Scientist: The target is a DUF7803 domain-containing protein from Pentapetalae, possibly just one domain of it.

Target sequence: MPLDLAKERASQLESETTTLDRRLILASGIEGAEGFRQRWSLHGRLTDTKKRLEALKQGLENRKNKDNITASIKALTTRKWFFW

Starting nanobody, numbered sequentially along the chain: EVQLVESGGGLVEAGGSLRLSCVASGLPFSIYGMAWFRQVPGQEREFVSHISSSGSTTYYADSVKGRFTISRDNAKNAMYLQMNELKPDDTAVYYCAALLTSRGAVRNKRLYFFWGQGTQVTVSS

This is the structural model for those sequences.
């Protein structure tokens, strides 16, 4: 997955998390079996969304660490040339 | 199957301290906010404290603020409540509970889907 697409997907999941949190709070005001069913359905969706977001964020952090290592190697190599 | 198990309750003199533990199983603990509620017979369950899934945000009922400290250890699937300067009014059954809703209505018990059995705390004068 391209880096820009991964960042956009993470932003979409964060927005969905916010929307589902708000819907769950609103559903807490609906009484009876219908209110419980709505909250449980939203709970299931929110669980899935949060798991997917956590996994995606870990992938983005791993790529950032790889880029930092690459930049450090390049800086050391450039430095060697100047001390010749 | 989700289980929340409280421990650490008991009898203590006023001014004393207790530390409650809640160990969770059967849920992805790191994405759940956690809370303590308490109940005196004949009354509704009362919000005590909440800690966000990361542990970065905490909330307290006014009656316990400054005396109680909530914490969590996601590696152990555990949440804790350190209770200091205990008063007879703190006597209750203490329940741990779990929810996914982040900000806002963390005090609303209807948003908590998973509950423990409770542990008794009794503070004598």
């Amino acid at each position: 997955m391209p880096l820009d697409l991964a960042k956009e997907r993470a932003s979409q999941l964060e927005s969905e998390t916010t929307t589902l949190d708000r819907r769950l709070i609103l559903a807490s005001g609906i009484e009876g079996a219908e209110g419980f069913r709505q909250r449980w359905s939203l709970h299931g969706r929110l669980t899935d969304t949060k798991k997917r977001l956590e996994a995606l964020k870990q992938g983005l952090e791993n790529r950032k660490n790889k880029d930092n290592i690459t930049a450090s190697i390049k800086a050391l190599t450039t430095r060697k040339w100047f001390f010749w | 199957e989700v289980q929340l198990v409280e421990s650490g309750g008991g009898l203590v003199e006023a001014g004393g301290s207790l530390r409650l533990s809640c160990v969770a199983s059967g849920l992805p603990f790191s994405i759940y906010g956690m809370a303590w509620f308490r109940q005196v017979p004949g009354q509704e369950r009362e919000f005590v404290s909440h800690i966000s899934s990361s542990g970065s945000t905490t909330y307290y009922a006014d009656s316990v603020k400054g005396r109680f400290t909530i914490s969590r250890d996601n590696a152990k699937n555990a949440m804790y409540l350190q209770m200091n300067e205990l008063k007879p009014d703190d006597t209750a059954v203490y329940y741990c509970a779990a929810l996914l809703t982040s900000r806002g209505a963390v005090r609303n018990k209807r948003l908590y889907f998973f509950w423990g059995q409770g542990t008794q705390v009794t503070v004598s004068s």

Colleague: Every structure here is a computed model, and calculation rather than measurement decides whether an edit strengthens, weakens or maintains binding.

Scientist: The first step is L99G, in the binder's CDR3. What does it do?

Colleague: It outperforms the starting design in silico and becomes the parent sequence. Neither Leu99 nor Gly99 keeps a steady contact with the target, so contacts don't explain the gain. Glycine allows backbone shapes that leucine cannot adopt, which might help the loop settle.

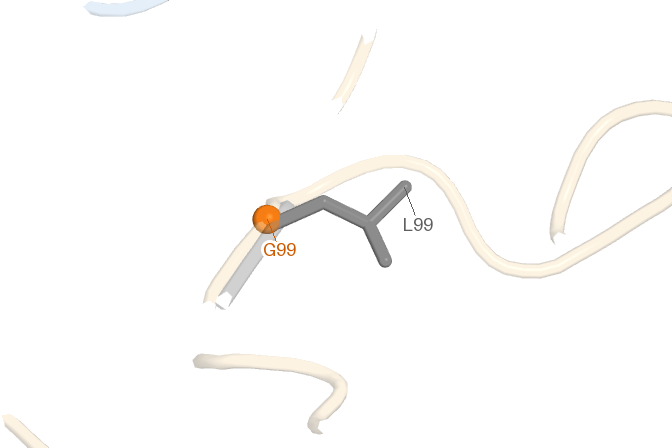
L99G in close-up, with no target residue near enough to draw; close-ups show the old side chain in gray, the new in orange and target residues in blue. Dashes in these pictures mark polar contacts in a single prediction; the text counts only contacts that most of the models share.

Scientist: What about I31T, in CDR1?

Colleague: That edit is predicted to be damaging, so the parent sequence stands. The binder's Ile31 rests against Thr47 and Lys50 on a target helix, whereas the threonine variant has no reliably modelled placement. Threonine is smaller and more polar, and may cover the methyl group of Thr47 and the carbon chain of Lys50 less well.

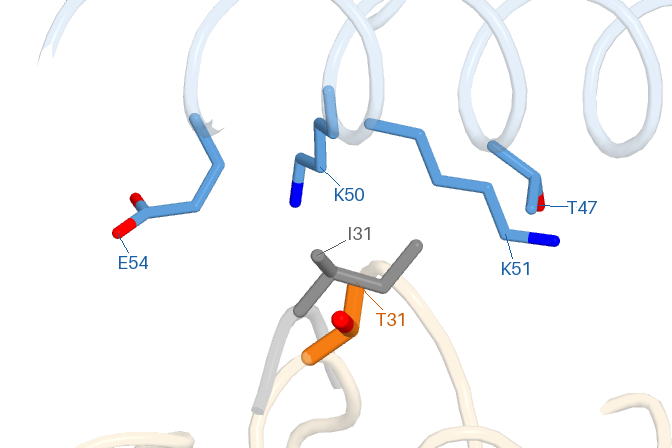
I31T beside the target's Thr47, Lys50, Lys51 and Glu54.

Scientist: And F113I, in CDR3?

Colleague: It underperforms in silico and is dropped. The binder's Phe113 reaches the target's Leu24, Phe36, Arg39, Trp40 and His43, but isoleucine retains only Trp40 and His43. Both side chains are hydrophobic, so the likely difference is shape: a broad ring spans this patch, and a short branched chain falls short.

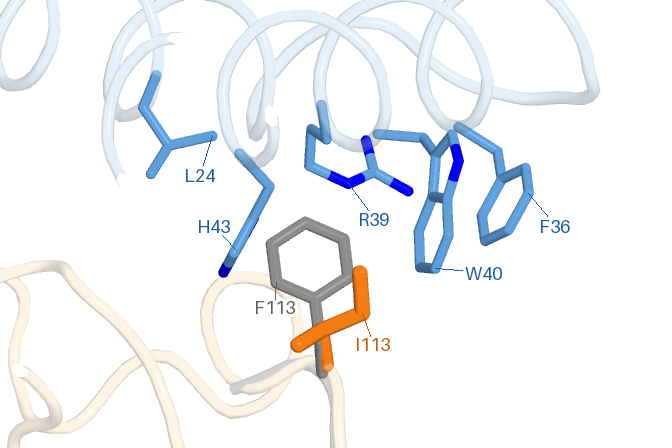
F113I with the target's Leu24, Phe36, Arg39, Trp40 and His43.

Scientist: How does I31F fare?

Colleague: It is predicted to be advantageous and joins L99G in the parent sequence. Phe31 keeps isoleucine's contacts with the target's Thr47 and Lys50 and adds Lys51, plausibly because a ring covers more of the lysines' nonpolar stems. Elsewhere, the binder's Tyr32 settles against target His43, and its Arg110 gains a backbone hydrogen bond to target Arg39. The gain comes despite binder Pro28 leaving target Lys51, Leu100 leaving Thr47, and Ser30 losing its hydrogen bond to Glu54.

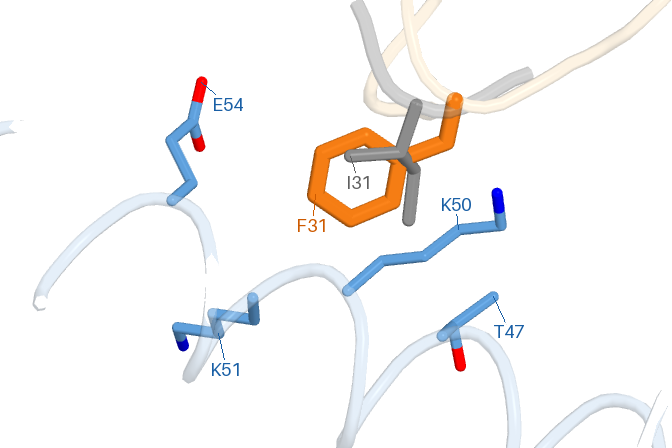
I31F beside the target's Thr47, Lys50, Lys51 and Glu54.

Scientist: What happens with F114H, in CDR3?

Colleague: It underperforms badly in silico, and Phe114 stays. That ring lies against the target's Trp40 and His43, while histidine loses Trp40 and only grazes His43. The binder's Tyr32 and Phe113 also give up some packing, though Phe31 and Leu100 gain some. Histidine's smaller, more polar ring seems a poor partner for the tryptophan.

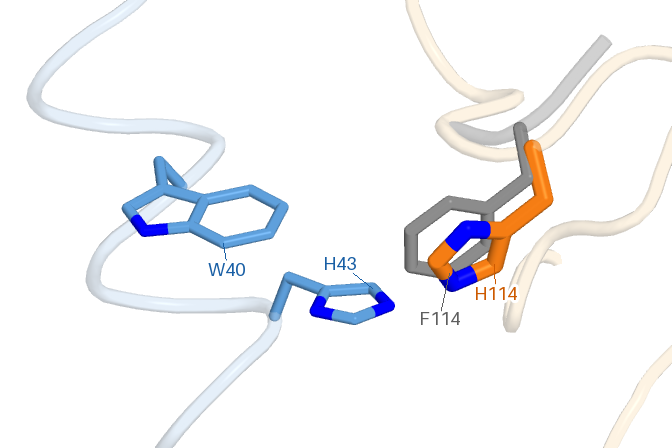
F114H next to the target's Trp40 and His43.

Scientist: And L111W, in the same loop?

Colleague: The prediction is severely damaging, so the edit is discarded. The binder's Leu111 nestles against Leu24, Ile25 and Ser28 of the target. With tryptophan, the modelled complex is too uncertain to read contacts from. The bulky indole may simply not fit a space that suits leucine.

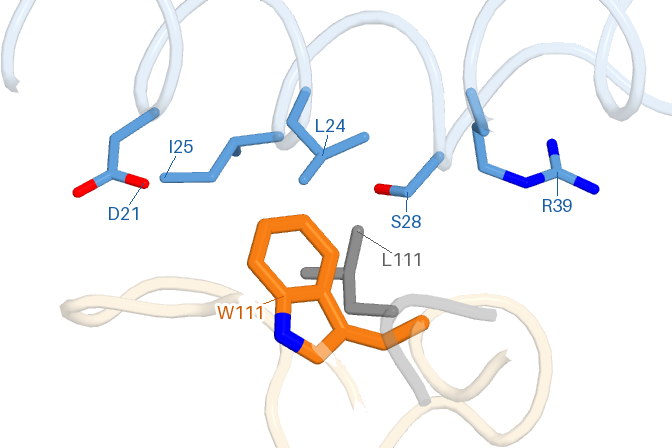
L111W among the target's Asp21, Leu24, Ile25, Ser28 and Arg39.

Scientist: What does P28I do in CDR1?

Colleague: It is predicted to be tolerated, about level with the parent sequence, and is not adopted. The binder's Pro28 has no steady target contact at this stage, while isoleucine leans on the target's Lys51. An added contact need not bring a gain, perhaps here because a flexible lysine offers little firm surface.

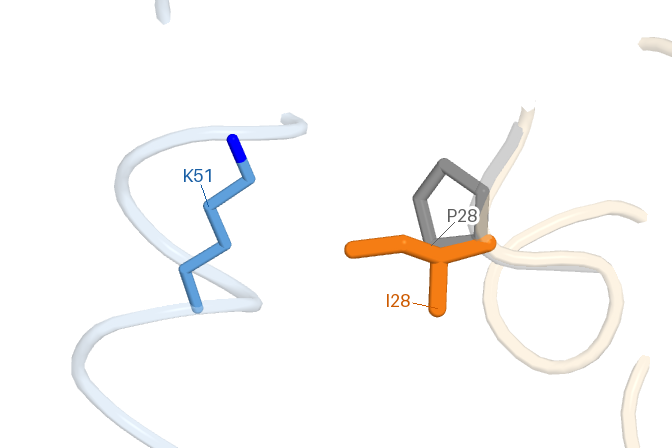
P28I near the target's Lys51.

Scientist: How about Y32W, also in CDR1?

Colleague: It falls far below the parent sequence in silico and is rejected. The binder's Tyr32 both hydrogen-bonds to the target's His43 and lies against it. The tryptophan variant yields no trustworthy binding arrangement. Tryptophan is still aromatic, but it is larger and lacks the hydroxyl, so it probably cannot reproduce that pairing.

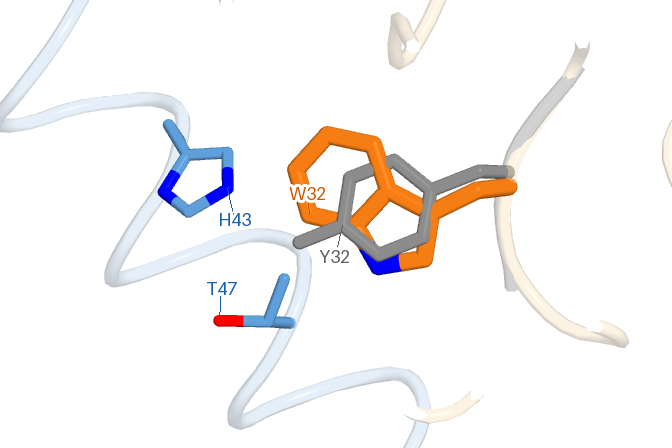
Y32W, with the variant overlaid on the earlier design's pose, beside the target's His43 and Thr47.

Scientist: What is the outcome of F114M?

Colleague: It is predicted to be strongly damaging and is not kept. Like histidine, methionine loses the target's Trp40 and only brushes His43. New contacts from binder Leu100 to target Thr47 and from Phe113 to Phe36 don't compensate. Since a polar ring and a flexible hydrophobic chain both fare poorly, the site appears to favor a flat, nonpolar ring.

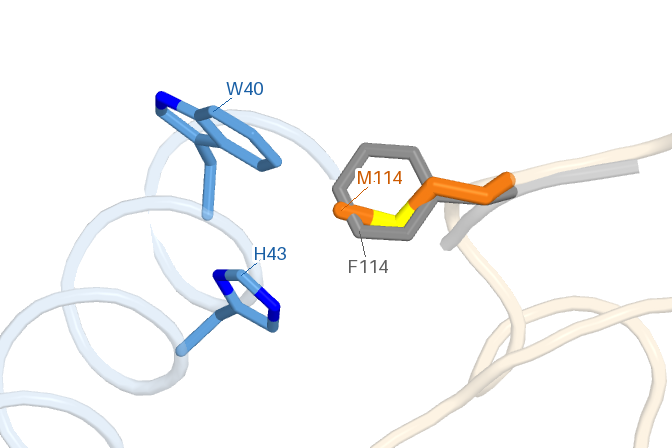
F114M next to the target's Trp40 and His43.

Scientist: And S102L, in CDR3?

Colleague: It underperforms by a wide margin in silico, so serine remains. The binder's Ser102 lightly touches the target's Asp21 and Ile25, whereas leucine presses against both and against Leu24. Meanwhile, binder Leu111 loses target Ile25, and Phe31 picks up Glu54. Leucine may crowd Leu111 and put a greasy group against the charged Asp21, which would make its extra contact costly.

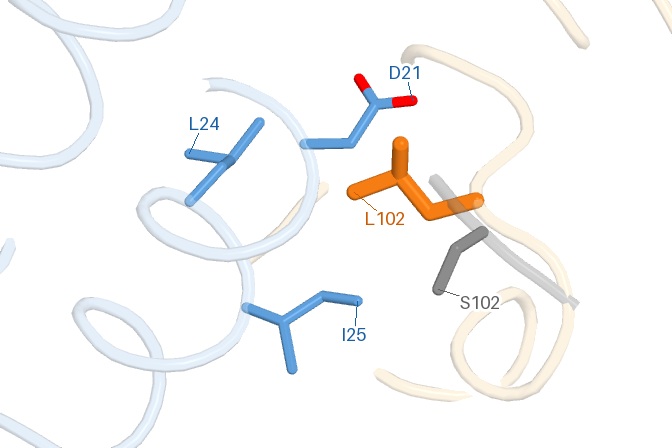
S102L with the target's Asp21, Leu24 and Ile25.

Scientist: Suppose K109R and F114H are made together in CDR3?

Colleague: The pair is predicted to be very damaging, and neither is retained. Binder position 109 has no steady target contact as lysine or arginine. His114 again loses the target's Trp40 and skims His43, with small shifts in packing elsewhere. F114H alone carries a large predicted penalty, so it probably accounts for this one, and K109R offers no evident rescue.

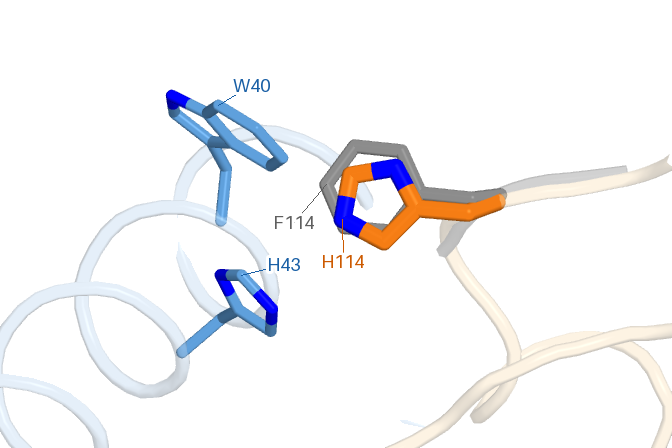
F114H, from the paired edit, next to the target's Trp40 and His43.

Scientist: What about N108Y, in CDR3?

Colleague: That one underperforms in silico, leaving the parent sequence unchanged. The binder's Asn108 hydrogen-bonds to the target's Ser28, while tyrosine makes only glancing contact, and binder Tyr32 no longer rests against target His43. Tyrosine can form hydrogen bonds too, but its hydroxyl sits much farther from the backbone and may overshoot the serine.

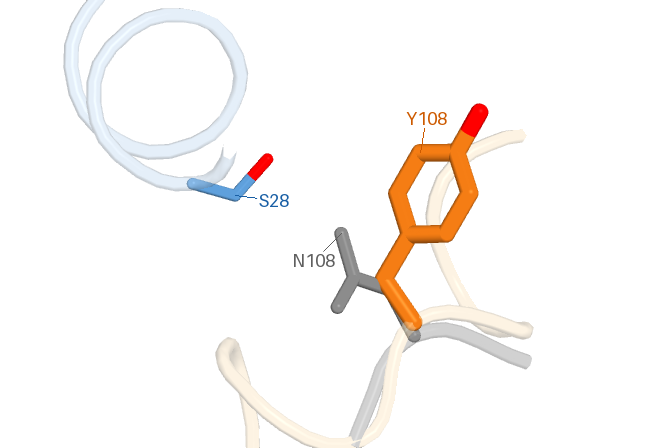
N108Y beside the target's Ser28.

Scientist: How does P28I in CDR1 do alongside G104A in CDR3?

Colleague: The combination is predicted to be advantageous, and both edits enter the parent sequence. The binder's Ile28 again meets target Lys51, and Ala104 grazes target Ile25, where glycine has no steady contact. Binder Phe31 gains a backbone hydrogen bond to target Lys50, while Leu100 shifts from the target's His43 and Leu46 to Leu24.

P28I alone is neutral, which points to G104A or to the pairing. Alanine might steady the loop, but it is never tested by itself.

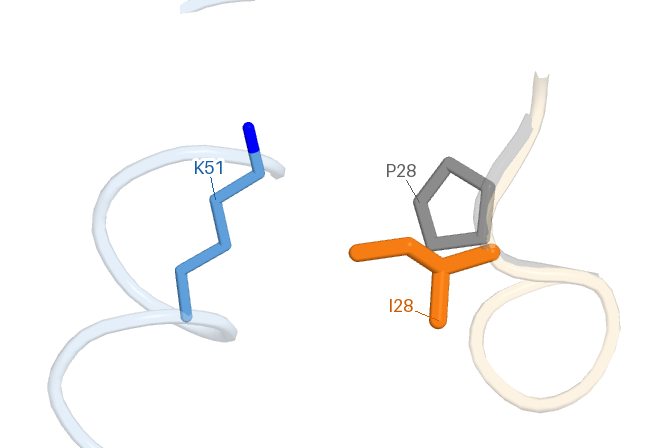
P28I, from the paired edit, near the target's Lys51.

Scientist: What does Y32I do?

Colleague: It underperforms heavily in silico, and Tyr32 is retained. No dependable pose emerges for this variant. Isoleucine has neither a ring to lay against the target's His43 nor a polar group to bond with it. Together with Y32W, this suggests the site favors tyrosine's particular combination of shape and hydroxyl.

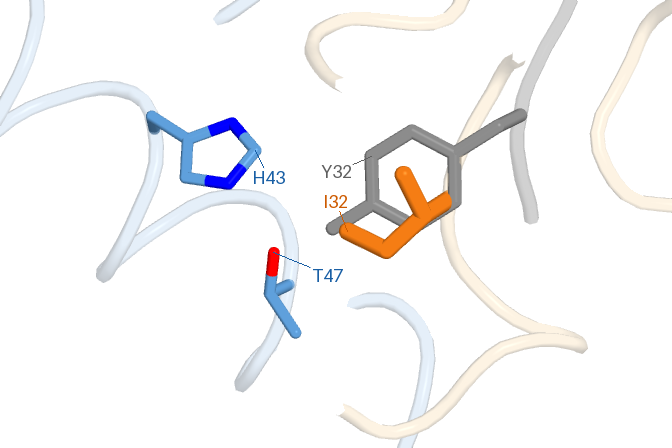
Y32I beside the target's His43 and Thr47.

Scientist: And R110P, in CDR3?

Colleague: A large loss is predicted, so arginine stays. The binder's Arg110 forms a salt bridge with Glu31 in a target loop and hydrogen-bonds to the backbone of target Ser28. Proline loses both, though it still touches Ser28 and keeps the contact and backbone hydrogen bond with target Arg39. Binder Phe31 and Ser102 also lose hydrogen bonds to target Lys50 and Asp21.

Arginine's polar links seem to outweigh the drawback of sitting near the similarly charged Arg39, although proline's rigidity could also disturb the loop.

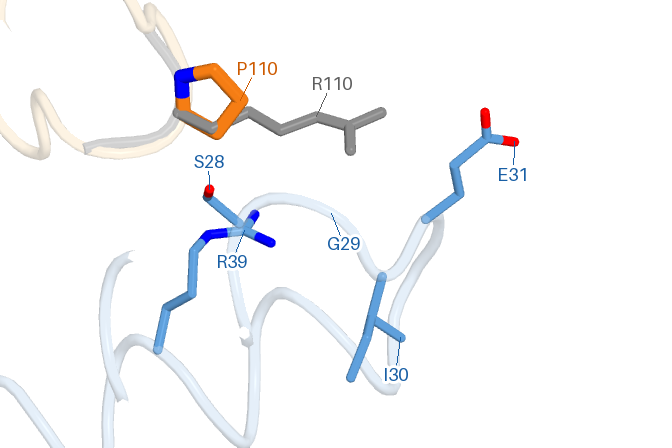
R110P with the target's Ser28, Gly29, Ile30, Glu31 and Arg39.

Scientist: What about A104I with N108G, both in CDR3?

Colleague: Together they are predicted to be highly damaging, and both are dropped. Ile104 loses alanine's light touch on the target's Ile25, and Gly108 loses asparagine's hydrogen bond to target Ser28. Binder Leu100 moves back from target Leu24 to His43 and Leu46. Losing the Ser28 bond echoes N108Y, but the blame cannot be divided between these edits.

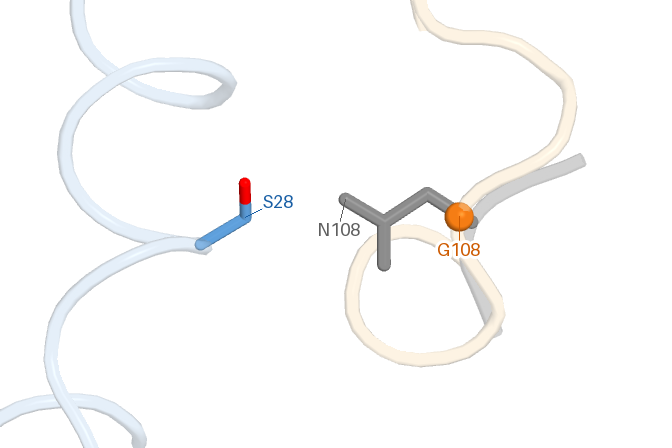
N108G, from the paired edit, beside the target's Ser28.

Scientist: And F31L in CDR1 with A105P in CDR3?

Colleague: This pair greatly underperforms in silico and is set aside. The binder's Leu31 only skims the target's Thr47, Lys50 and Lys51, losing the close fit and backbone hydrogen bond of Phe31. Pro105 gains contact with target Ile25, where alanine has nothing steady, but binder Ser102 loses its hydrogen bond to target Asp21 and Tyr32 fits less closely against His43. The missing ring, a stiffened CDR3 or both could be responsible.

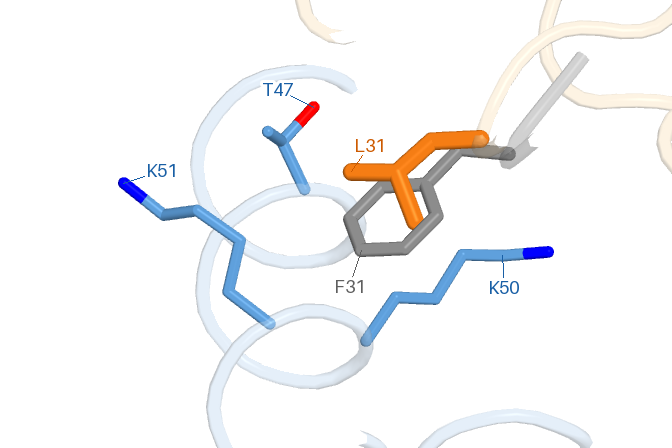
F31L, from the paired edit, beside the target's Thr47, Lys50 and Lys51.

Scientist: Which design comes out best overall?

Colleague: The one carrying P28I, I31F, L99G and G104A. It far outperforms the starting nanobody in silico, and its interface is modelled with confidence.

Final sequence: EVQLVESGGGLVEAGGSLRLSCVASGLIFSFYGMAWFRQVPGQEREFVSHISSSGSTTYYADSVKGRFTISRDNAKNAMYLQMNELKPDDTAVYYCAAGLTSRAAVRNKRLYFFWGQGTQVTVSS

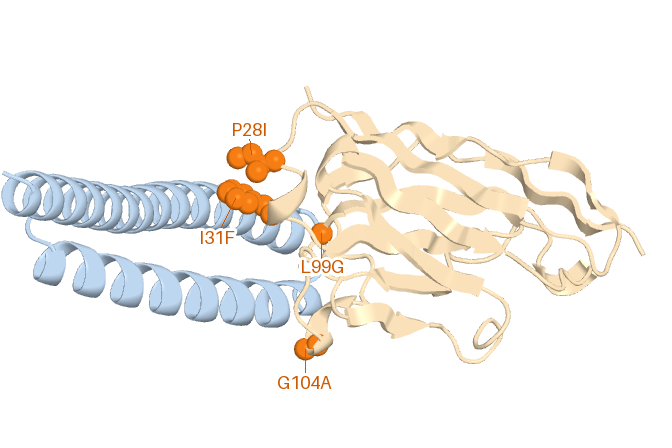
The whole final complex, with the target in pale blue, the binder in pale orange and side chains that differ from the start as orange spheres.

Scientist: So what does this target want from a binder?

Colleague: The predictions favor aromatic rings against its helices: binder Phe113 and Phe114 over the target's Trp40 and His43, Tyr32 hydrogen-bonded to His43, and Phe31 along Lys50 and Lys51. The target's Leu24 and Ile25 suit a medium hydrophobic side chain, supplied by binder Leu111, with Leu100 also reaching Leu24.

They also favor well-placed polar groups: binder Asn108 for target Ser28, Arg110 for target Glu31 and the Ser28 backbone, and a small Ser102 beside target Asp21. Small residues at binder positions 99 and 104 accompany the gains, for reasons that remain uncertain.

The predictions argue against replacing those rings, adding bulk at binder positions 102 or 111, or giving up the polar links at 108 and 110. Extra contact alone is a poor guide, since it can come with no predicted benefit or even a large loss.